# Design review: a minibinder against a DUF3768 domain-containing protein

This site posed the problem of covering exposed tryptophans on a surface crowded with positive charge. Tryptophan rings suit broad nonpolar partners, while the arginines around them need water, hydrogen-bond acceptors or acidic groups. The site lay along a helix and nearby loops of a DUF3768 domain-containing protein from Sphingomonadaceae.

Target sequence: MSHRLRLYSRKGNTMQNAPDRAAHIERIAALNDTLRANITKPTGLDRIVMTAGIAGGIGDVTTWSGWRKRAELLRTVRDFDAFSPDSPERDFGRFEWQEAVCYFKIDYYDPSLEWGSANPADPAVTARVLTIMWAYEY

Starting 86-residue minibinder: MLRLYYDPDDGYYIAEWDEDNSPEGDLDPSIPIFAAQAVEVAPGRYRAFIMSDEGIYYEATARLSTDEDGRPSLVVSDVRRVENPE

In silico complex, binder last:
């Protein structure tokens, strides 16, 4: 336990008490909210990804049926507010779409998408990737 | 006037009102648009699908045009609210 503290405080000493940690978490959560708010046109390095299973559930977006399914999926994620206390960064959500359970999950990468972000609270060094998936794909 | 602009990065259309913000059928600039799509049904003639921020669906006609800045666009007309397009 003790030797993990040096690595798990890899944010340096900025997370030295509960108020600082809570503020850091809330900065991350607010950036995640912004990504969902901009779901149809993500800014900066951010992107929205759908699994092949979700794409199959949408079908042909040049038809009313496929276009409507995609539009309703994205609107549902944009408006999602039923976060668990276990997801204080608001980076994971469970919702229903087409009468089945879906998840969305936000992961934090460096700008090259090769490694984890050095600081998820800093959008200049973070590519936020929101992935939408069926629950069975999680 | 309501115009749709193709976004090749995302593969869908973005709706914009030009300076003449007169209502277009069942839509007007006070109704925020969430998403739009258009499908060419004949050369230069499109069928358009629109969803508002509140999840209300609209069907429209659109025609290929060029805006004042020379950008290709679709000019939307005959907008009407639709119940359920399924």
């Amino acid at each position: 336990m003790s030797h993990r503290l040096r690595l798990y405080s890899r944010k340096g000493n900025t997370m030295q008490n509960a108020p600082d940690r809570a503020a850091h978490i809330e900065r991350i959560a607010a950036l995640n909210d912004t990504l969902r708010a901009n779901i149809t046109k993500p800014t900066g390095l951010d992107r929205i990804v759908m699994t092949a299973g979700i794409a199959g559930g949408i079908g042909d977006v040049t038809t009313w049926s496929g276009w409507r399914k995609r539009a309703e999926l994205l609107r549902t994620v944009r408006d999602f507010d039923a976060f668990s206390p276990d997801s204080p960064e608001r980076d994971f959500g469970r919702f229903e779409w087409q009468e089945a359970v879906c998840y969305f999950k936000i992961d934090y990468y460096d700008p090259s998408l090769e490694w984890g972000s050095a600081n998820p609270a800093d959008p200049a060094v973070t590519a936020r990737v929101l992935t939408i998936m069926w629950a069975y794909e999680y | 006037m309501l115009r749709l602009y193709y976004d090749p990065d995302d593969g869908y259309y973005i709706a914009e009102w030009d300076e003449d913000n007169s209502p277009e059928g069942d839509l007007d600039p006070s109704i925020p648009i969430f998403a739009a799509q258009a499908v060419e049904v004949a050369p230069g003639r499109y069928r358009a699908f629109i969803m508002s921020d509140e999840g209300i669906y609209y069907e429209a006609t659109a025609r290929l045009s060029t805006d004042e800045d020379g950008r290709p666009s679709l000019v939307v007309s005959d907008v009407r609210r639709v119940e359920n397009p399924e």

The binder laid a β-sheet against the helix, with F49, M51 and Y57 gathered around target W64 and W67 and an acidic loop beside target R75 and R78. Each mutant was made from the best design so far and compared with it. All structures and effects described here were predicted by computation, not measured.

## The charged edges

D53Q, in the binder's acidic loop, was predicted to weaken binding. Aspartate had formed a salt bridge with target R78. Glutamine kept the backbone hydrogen bonds to target R75 and R78, but its side chain offered R78 only a neutral hydrogen bond. Contacts also shifted elsewhere, though the missing charge seemed the simplest explanation.

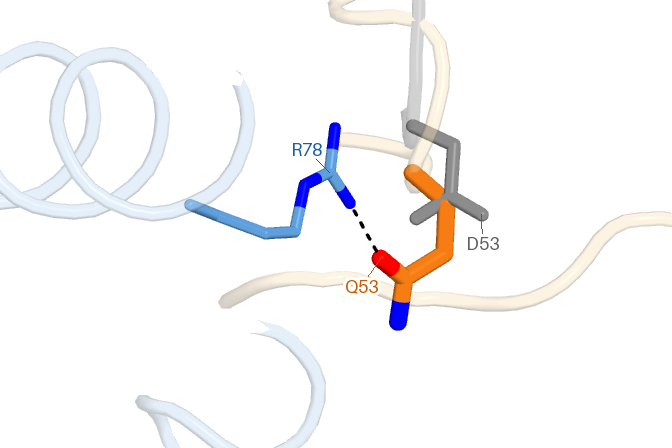
Binder change D53Q is shown beside target R78, with the old side chain in gray, the new one in orange and the target in blue. These views use one predicted model apiece and draw its polar contacts as dashes; the discussion ignores those that don't recur across predictions.

I14H, on strand 2, was expected to enhance affinity greatly and was carried forward. Both side chains rested against target K41. Elsewhere, binder Y12 gained contact with target V61, and binder Y57 lost its hydrogen bond to target R68. A polar ring may have suited the lysine's surroundings better than isoleucine did, but the contacts did not account for so large a gain.

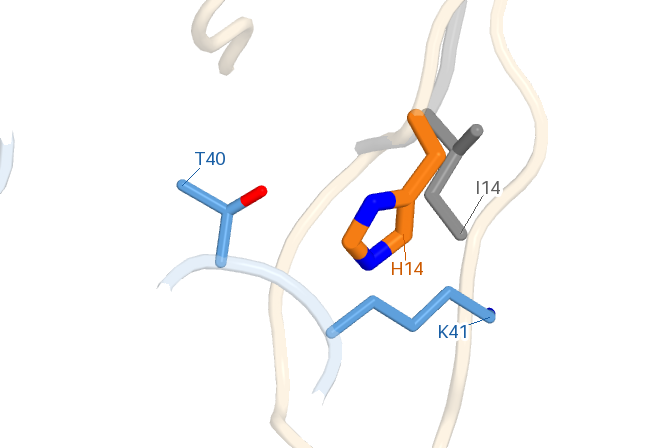
Binder change I14H is shown with target T40 and K41.

## The sheet over the tryptophans

With A36L, on strand 3, predicted binding was essentially unchanged, and alanine stayed. Both residues only grazed target W67, so the added bulk apparently found nothing useful to fill. A new hydrogen bond from the backbone of binder F34 to target T40 brought no evident benefit.

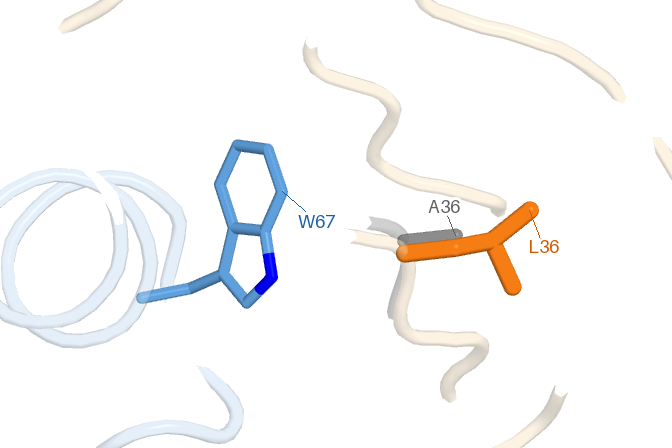
Binder change A36L is shown near target W67.

The double mutant E54W/Y57W was predicted to bind worse. Binder position 54 kept its backbone hydrogen bond to target R75 but lost its negative charge. On strand 5, W57 retained the tyrosine's contacts with target W64, W67, R68 and E72 and reached A71, while giving up the hydrogen bond to E72. Binder P85 also parted from target R68. Lost charge or excess bulk could have been responsible, and the two changes were not separated.

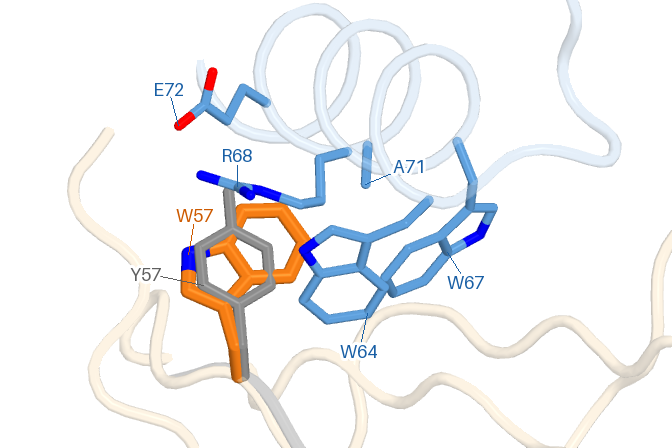
The binder's Y57W change is shown among target W64, W67, R68, A71 and E72.

Y57F was computed to be about neutral and was not kept. Phenylalanine lay against the same target residues as tyrosine but could not hydrogen-bond to E72. That bond therefore appeared to add little, as often happens when water can take a polar partner's place.

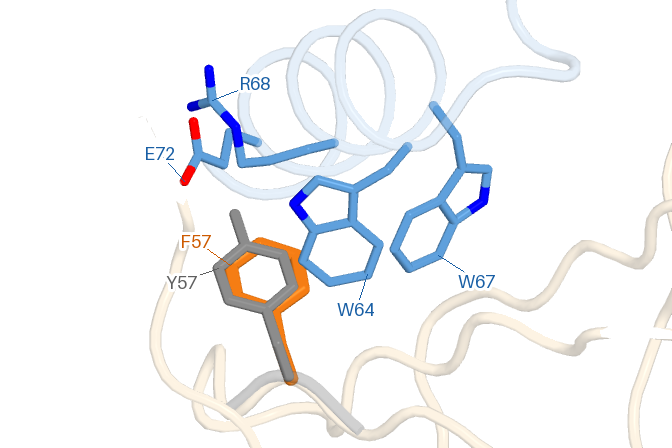
Binder change Y57F is shown with target W64, W67, R68 and E72.

On strand 4, F49P was predicted to destabilize the complex severely. Phenylalanine had covered target T63, W64 and W67, whereas the mutant could not be placed reliably on the target. Proline removes both the aromatic ring and a backbone NH used in strand pairing, so the sheet may have suffered along with the interface.

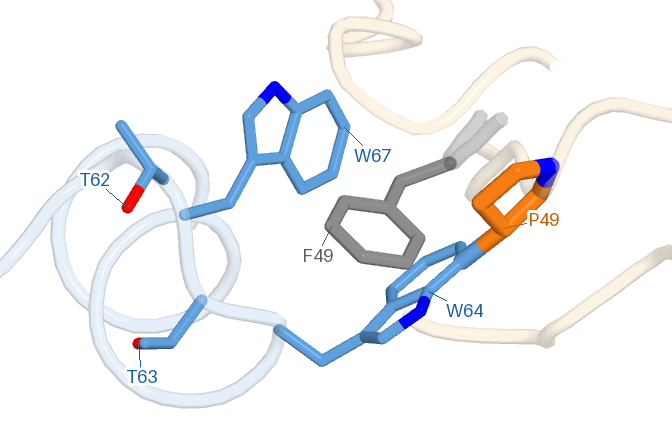
Binder change F49P is shown with target T62, T63, W64 and W67.

Y57S left the expected affinity about where it was, and tyrosine remained. Serine still touched target W64 and gave up the packing against W67, R68 and E72, while hydrogen-bonding to R68 instead of E72. The new bond may have compensated, or the ring may have contributed less than its broad contact suggested.

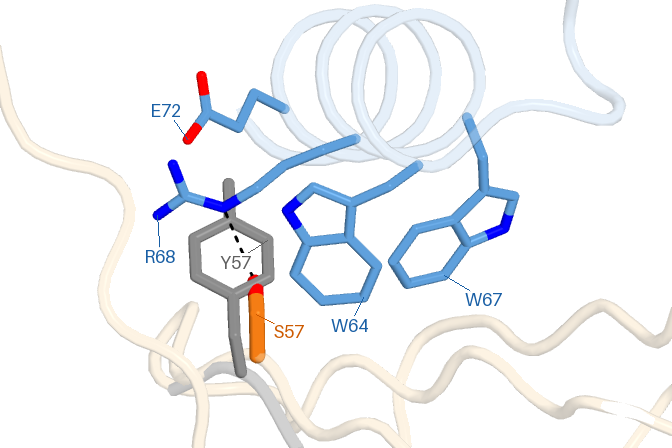
Binder change Y57S is shown against target W64, W67, R68 and E72.

## Strand 5 and the contacts with the target's loops

G55W, at the start of strand 5, was computed to be highly unfavorable. Glycine had scarcely reached target R75, and tryptophan pressed against both E72 and R75. Binder S52 and Y57 gained hydrogen bonds, but the backbone bonds from binder D53 to target R78 and from binder E54 to target R75 disappeared. The large side chain probably distorted the acidic loop, at a cost that its own contacts could not repay.

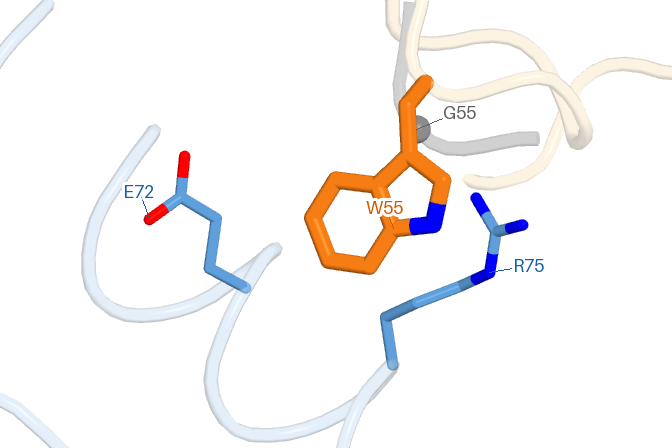
Binder change G55W is shown beside target E72 and R75.

At the neighboring position, I56A was expected to reduce affinity. Neither residue had a persistent contact with the target, so the interface offered no explanation. Isoleucine favors β-strands and may have supported the binder's own fold.

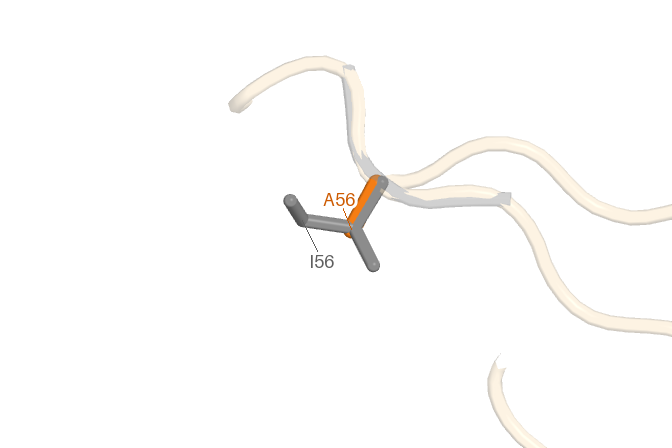
Binder change I56A is shown, with no target residue near enough to draw.

Weaker binding was predicted for D7P, on strand 1. The salt bridge to target K41 vanished, and proline made no lasting contact in its place. Binder Y12 also shifted from target V61 to T40 and L74. Both the lost charge pair and a disturbed strand were plausible causes.

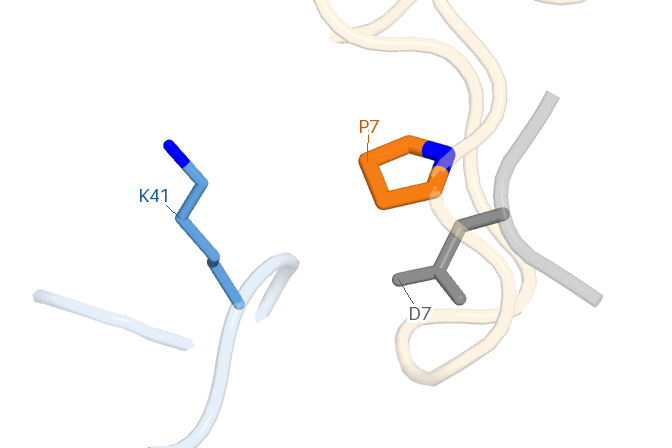
Binder change D7P is shown with target K41.

The strand 5 mutant Y58T was predicted to bind far worse. Tyrosine and threonine alike only brushed target W64, leaving the result unexplained by contacts. Because side chains alternate faces along a strand, binder Y58 may have joined I56 in bracing the sheet from behind.

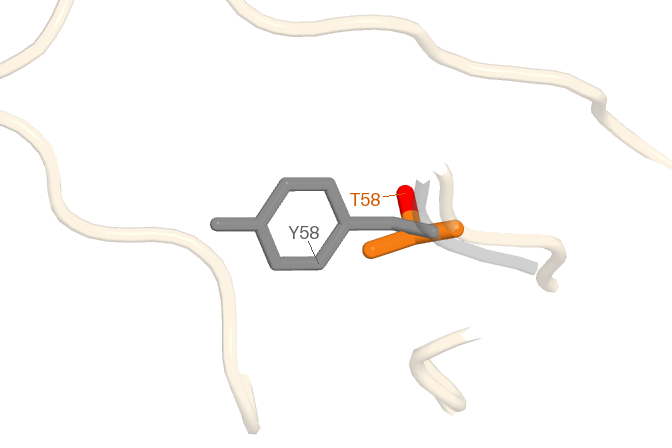
Binder change Y58T is shown, with no target residue within drawing distance.

S22D/V39P was predicted to destabilize the complex. Binder loop position 22 had no sustained target contact before or after. On strand 3, valine had rested on target T62, which proline hardly reached. That loss and proline's poor fit in strands made V39P the likelier cause, although it was not tested alone.

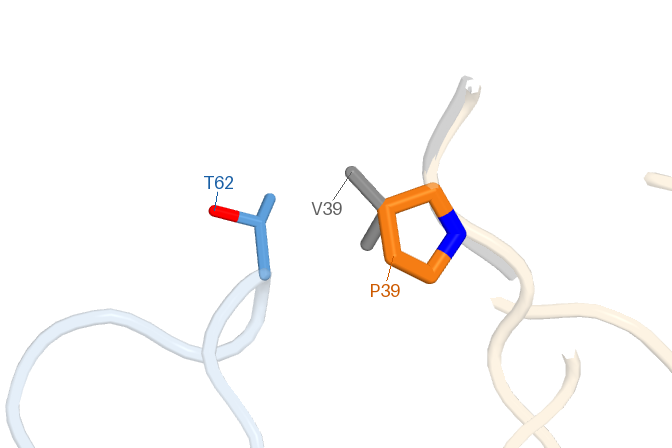
The binder's V39P change is shown next to target T62.

## The central strands and their flanks

F49W was predicted to strengthen binding and joined I14H in the best design so far. Tryptophan preserved the contacts with target T63, W64 and W67 and extended to T62. Binder Q37 also gained a hydrogen bond to the backbone of target V61, and binder D53 settled against target R78. The larger ring seemed to cover the junction of the target's loop and helix more fully.

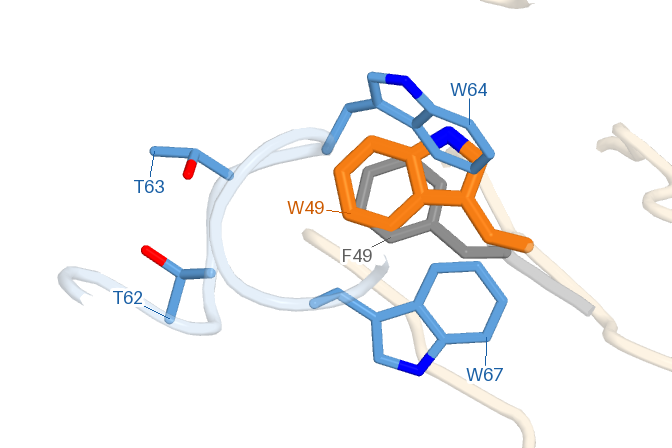
Binder change F49W is shown against target T62, T63, W64 and W67.

D53R/Y57Q was expected to reduce affinity sharply. Arginine replaced the salt bridge to target R78 with a close approach of like charges, and the backbone bond from position 53 to target R75 was lost. Binder Q57 kept contact with target W64 and R68 but not W67 or E72. Since D53Q had been unfavorable and position 57 had tolerated serine, repulsion was the more plausible cause, though the glutamine could have contributed.

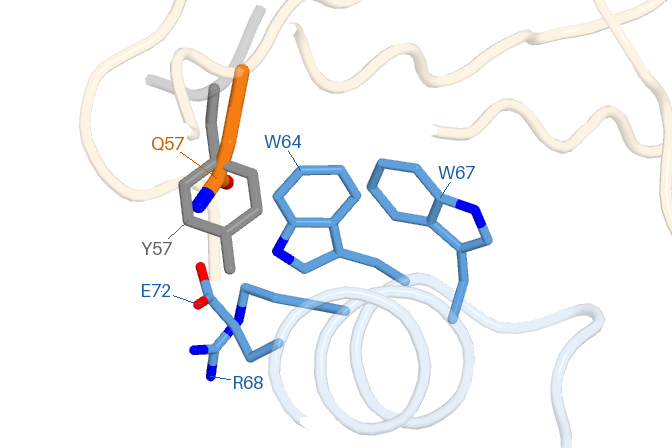
The binder's Y57Q change is shown with target W64, W67, R68 and E72.

A48V, on strand 4, made no appreciable difference to predicted binding and was not adopted. Although adjacent to binder W49, neither residue steadily engaged the target, and the fold apparently had room for valine.

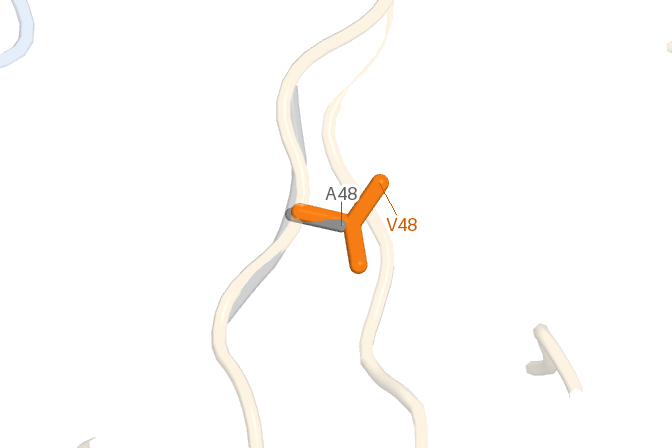
Binder change A48V is shown, with no target residue close enough to appear.

The computed effect of Q37N, on strand 3, was roughly neutral, so glutamine stayed. The shorter amide still lay against target W67 but no longer bonded to the backbone of target V61, suggesting that this hydrogen bond was dispensable.

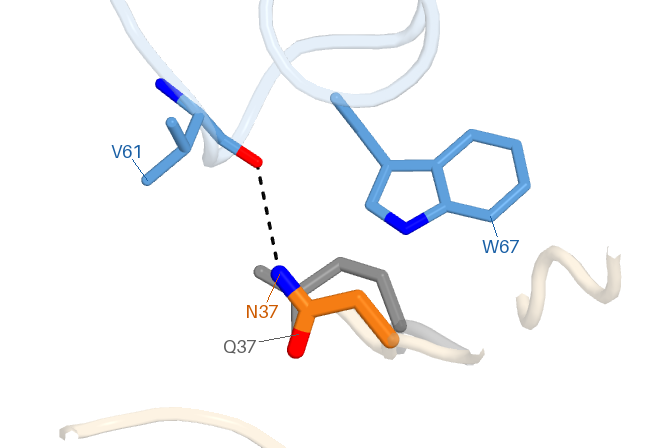
Binder change Q37N is shown with target V61 and W67.

F34D/M51I was computed to be strongly unfavorable, and no reliable bound arrangement emerged. On strand 3, F34 had spanned target I39, T40, L74, R75 and R78, while M51 on strand 4 had lain along target W67, A71, E72 and R75. Aspartate would be costly to bury in the ring's place, even near arginines, and branched isoleucine might not follow the helix as flexible methionine did. Their separate shares remained unknown.

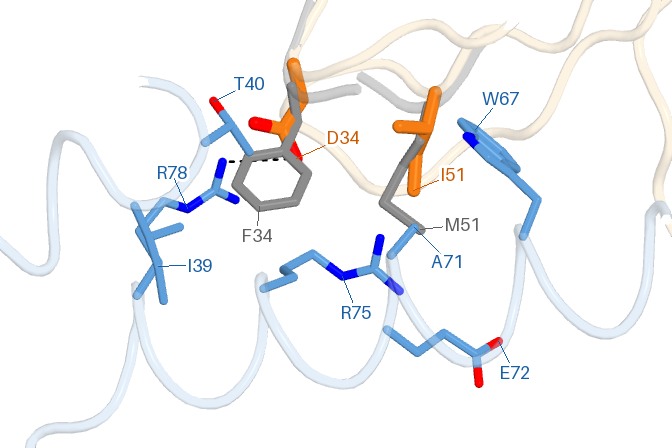
Binder changes F34D/M51I are shown with target I39, T40, W67, A71, E72, R75 and R78.

The mutant Y12Q/E54D was predicted to bind better, and both changes were kept. On strand 2, glutamine stayed against target R70 but lost the tyrosine's hydrogen bond to it and the contact with target V61. Binder D54 preserved both the negative charge and the backbone bond to target R75. Elsewhere, binder V82 replaced P85 against target W64, and binder D53 packed less closely with target R78. These shifts did not clearly explain the gain, and neither change could be credited alone.

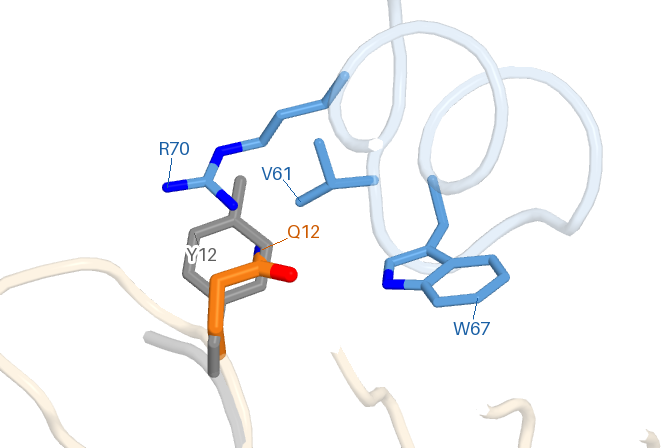
The binder's Y12Q change is shown near target V61, W67 and R70.

## The interface as a whole

The best design overall carried Y12Q/I14H/F49W/E54D. It was predicted to bind far better than the starting design, with a confidently modelled interface.

Its sequence: MLRLYYDPDDGQYHAEWDEDNSPEGDLDPSIPIFAAQAVEVAPGRYRAWIMSDDGIYYEATARLSTDEDGRPSLVVSDVRRVENPE

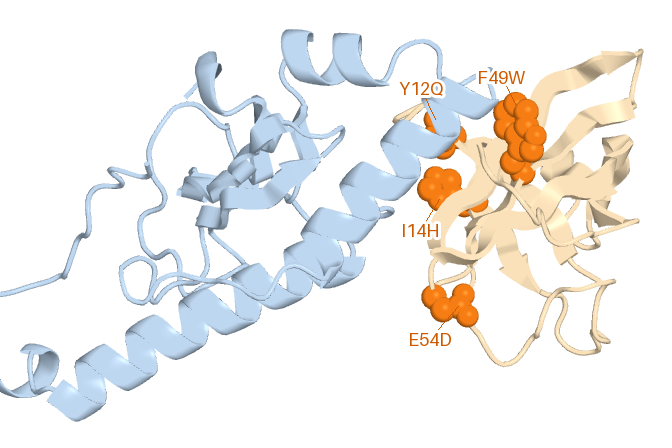
The whole final complex is shown with the target in pale blue, the binder in pale orange and the side chains that differ from the start as orange spheres.

The predictions favored a large aromatic residue at binder position 49, with tryptophan the best of those tried for covering target T62, T63, W64 and W67. They also supported keeping the nonpolar pair F34 and M51 along the helix, although these were only changed together. At the edges, they favored aspartate at binder position 53 for target R78 and at position 7 for target K41, histidine over isoleucine at 14, and Q12 paired with D54. Binder position 57 accepted tyrosine, phenylalanine or serine, and positions 36, 37 and 48 tolerated modest substitutions without benefit.

The computed results argued against proline at the strand positions tested, a neutral or positive residue facing target R78, and bulk in place of binder G55. They also favored retaining binder I56 and Y58, which had little or no contact with the target but probably helped hold the binding surface in shape.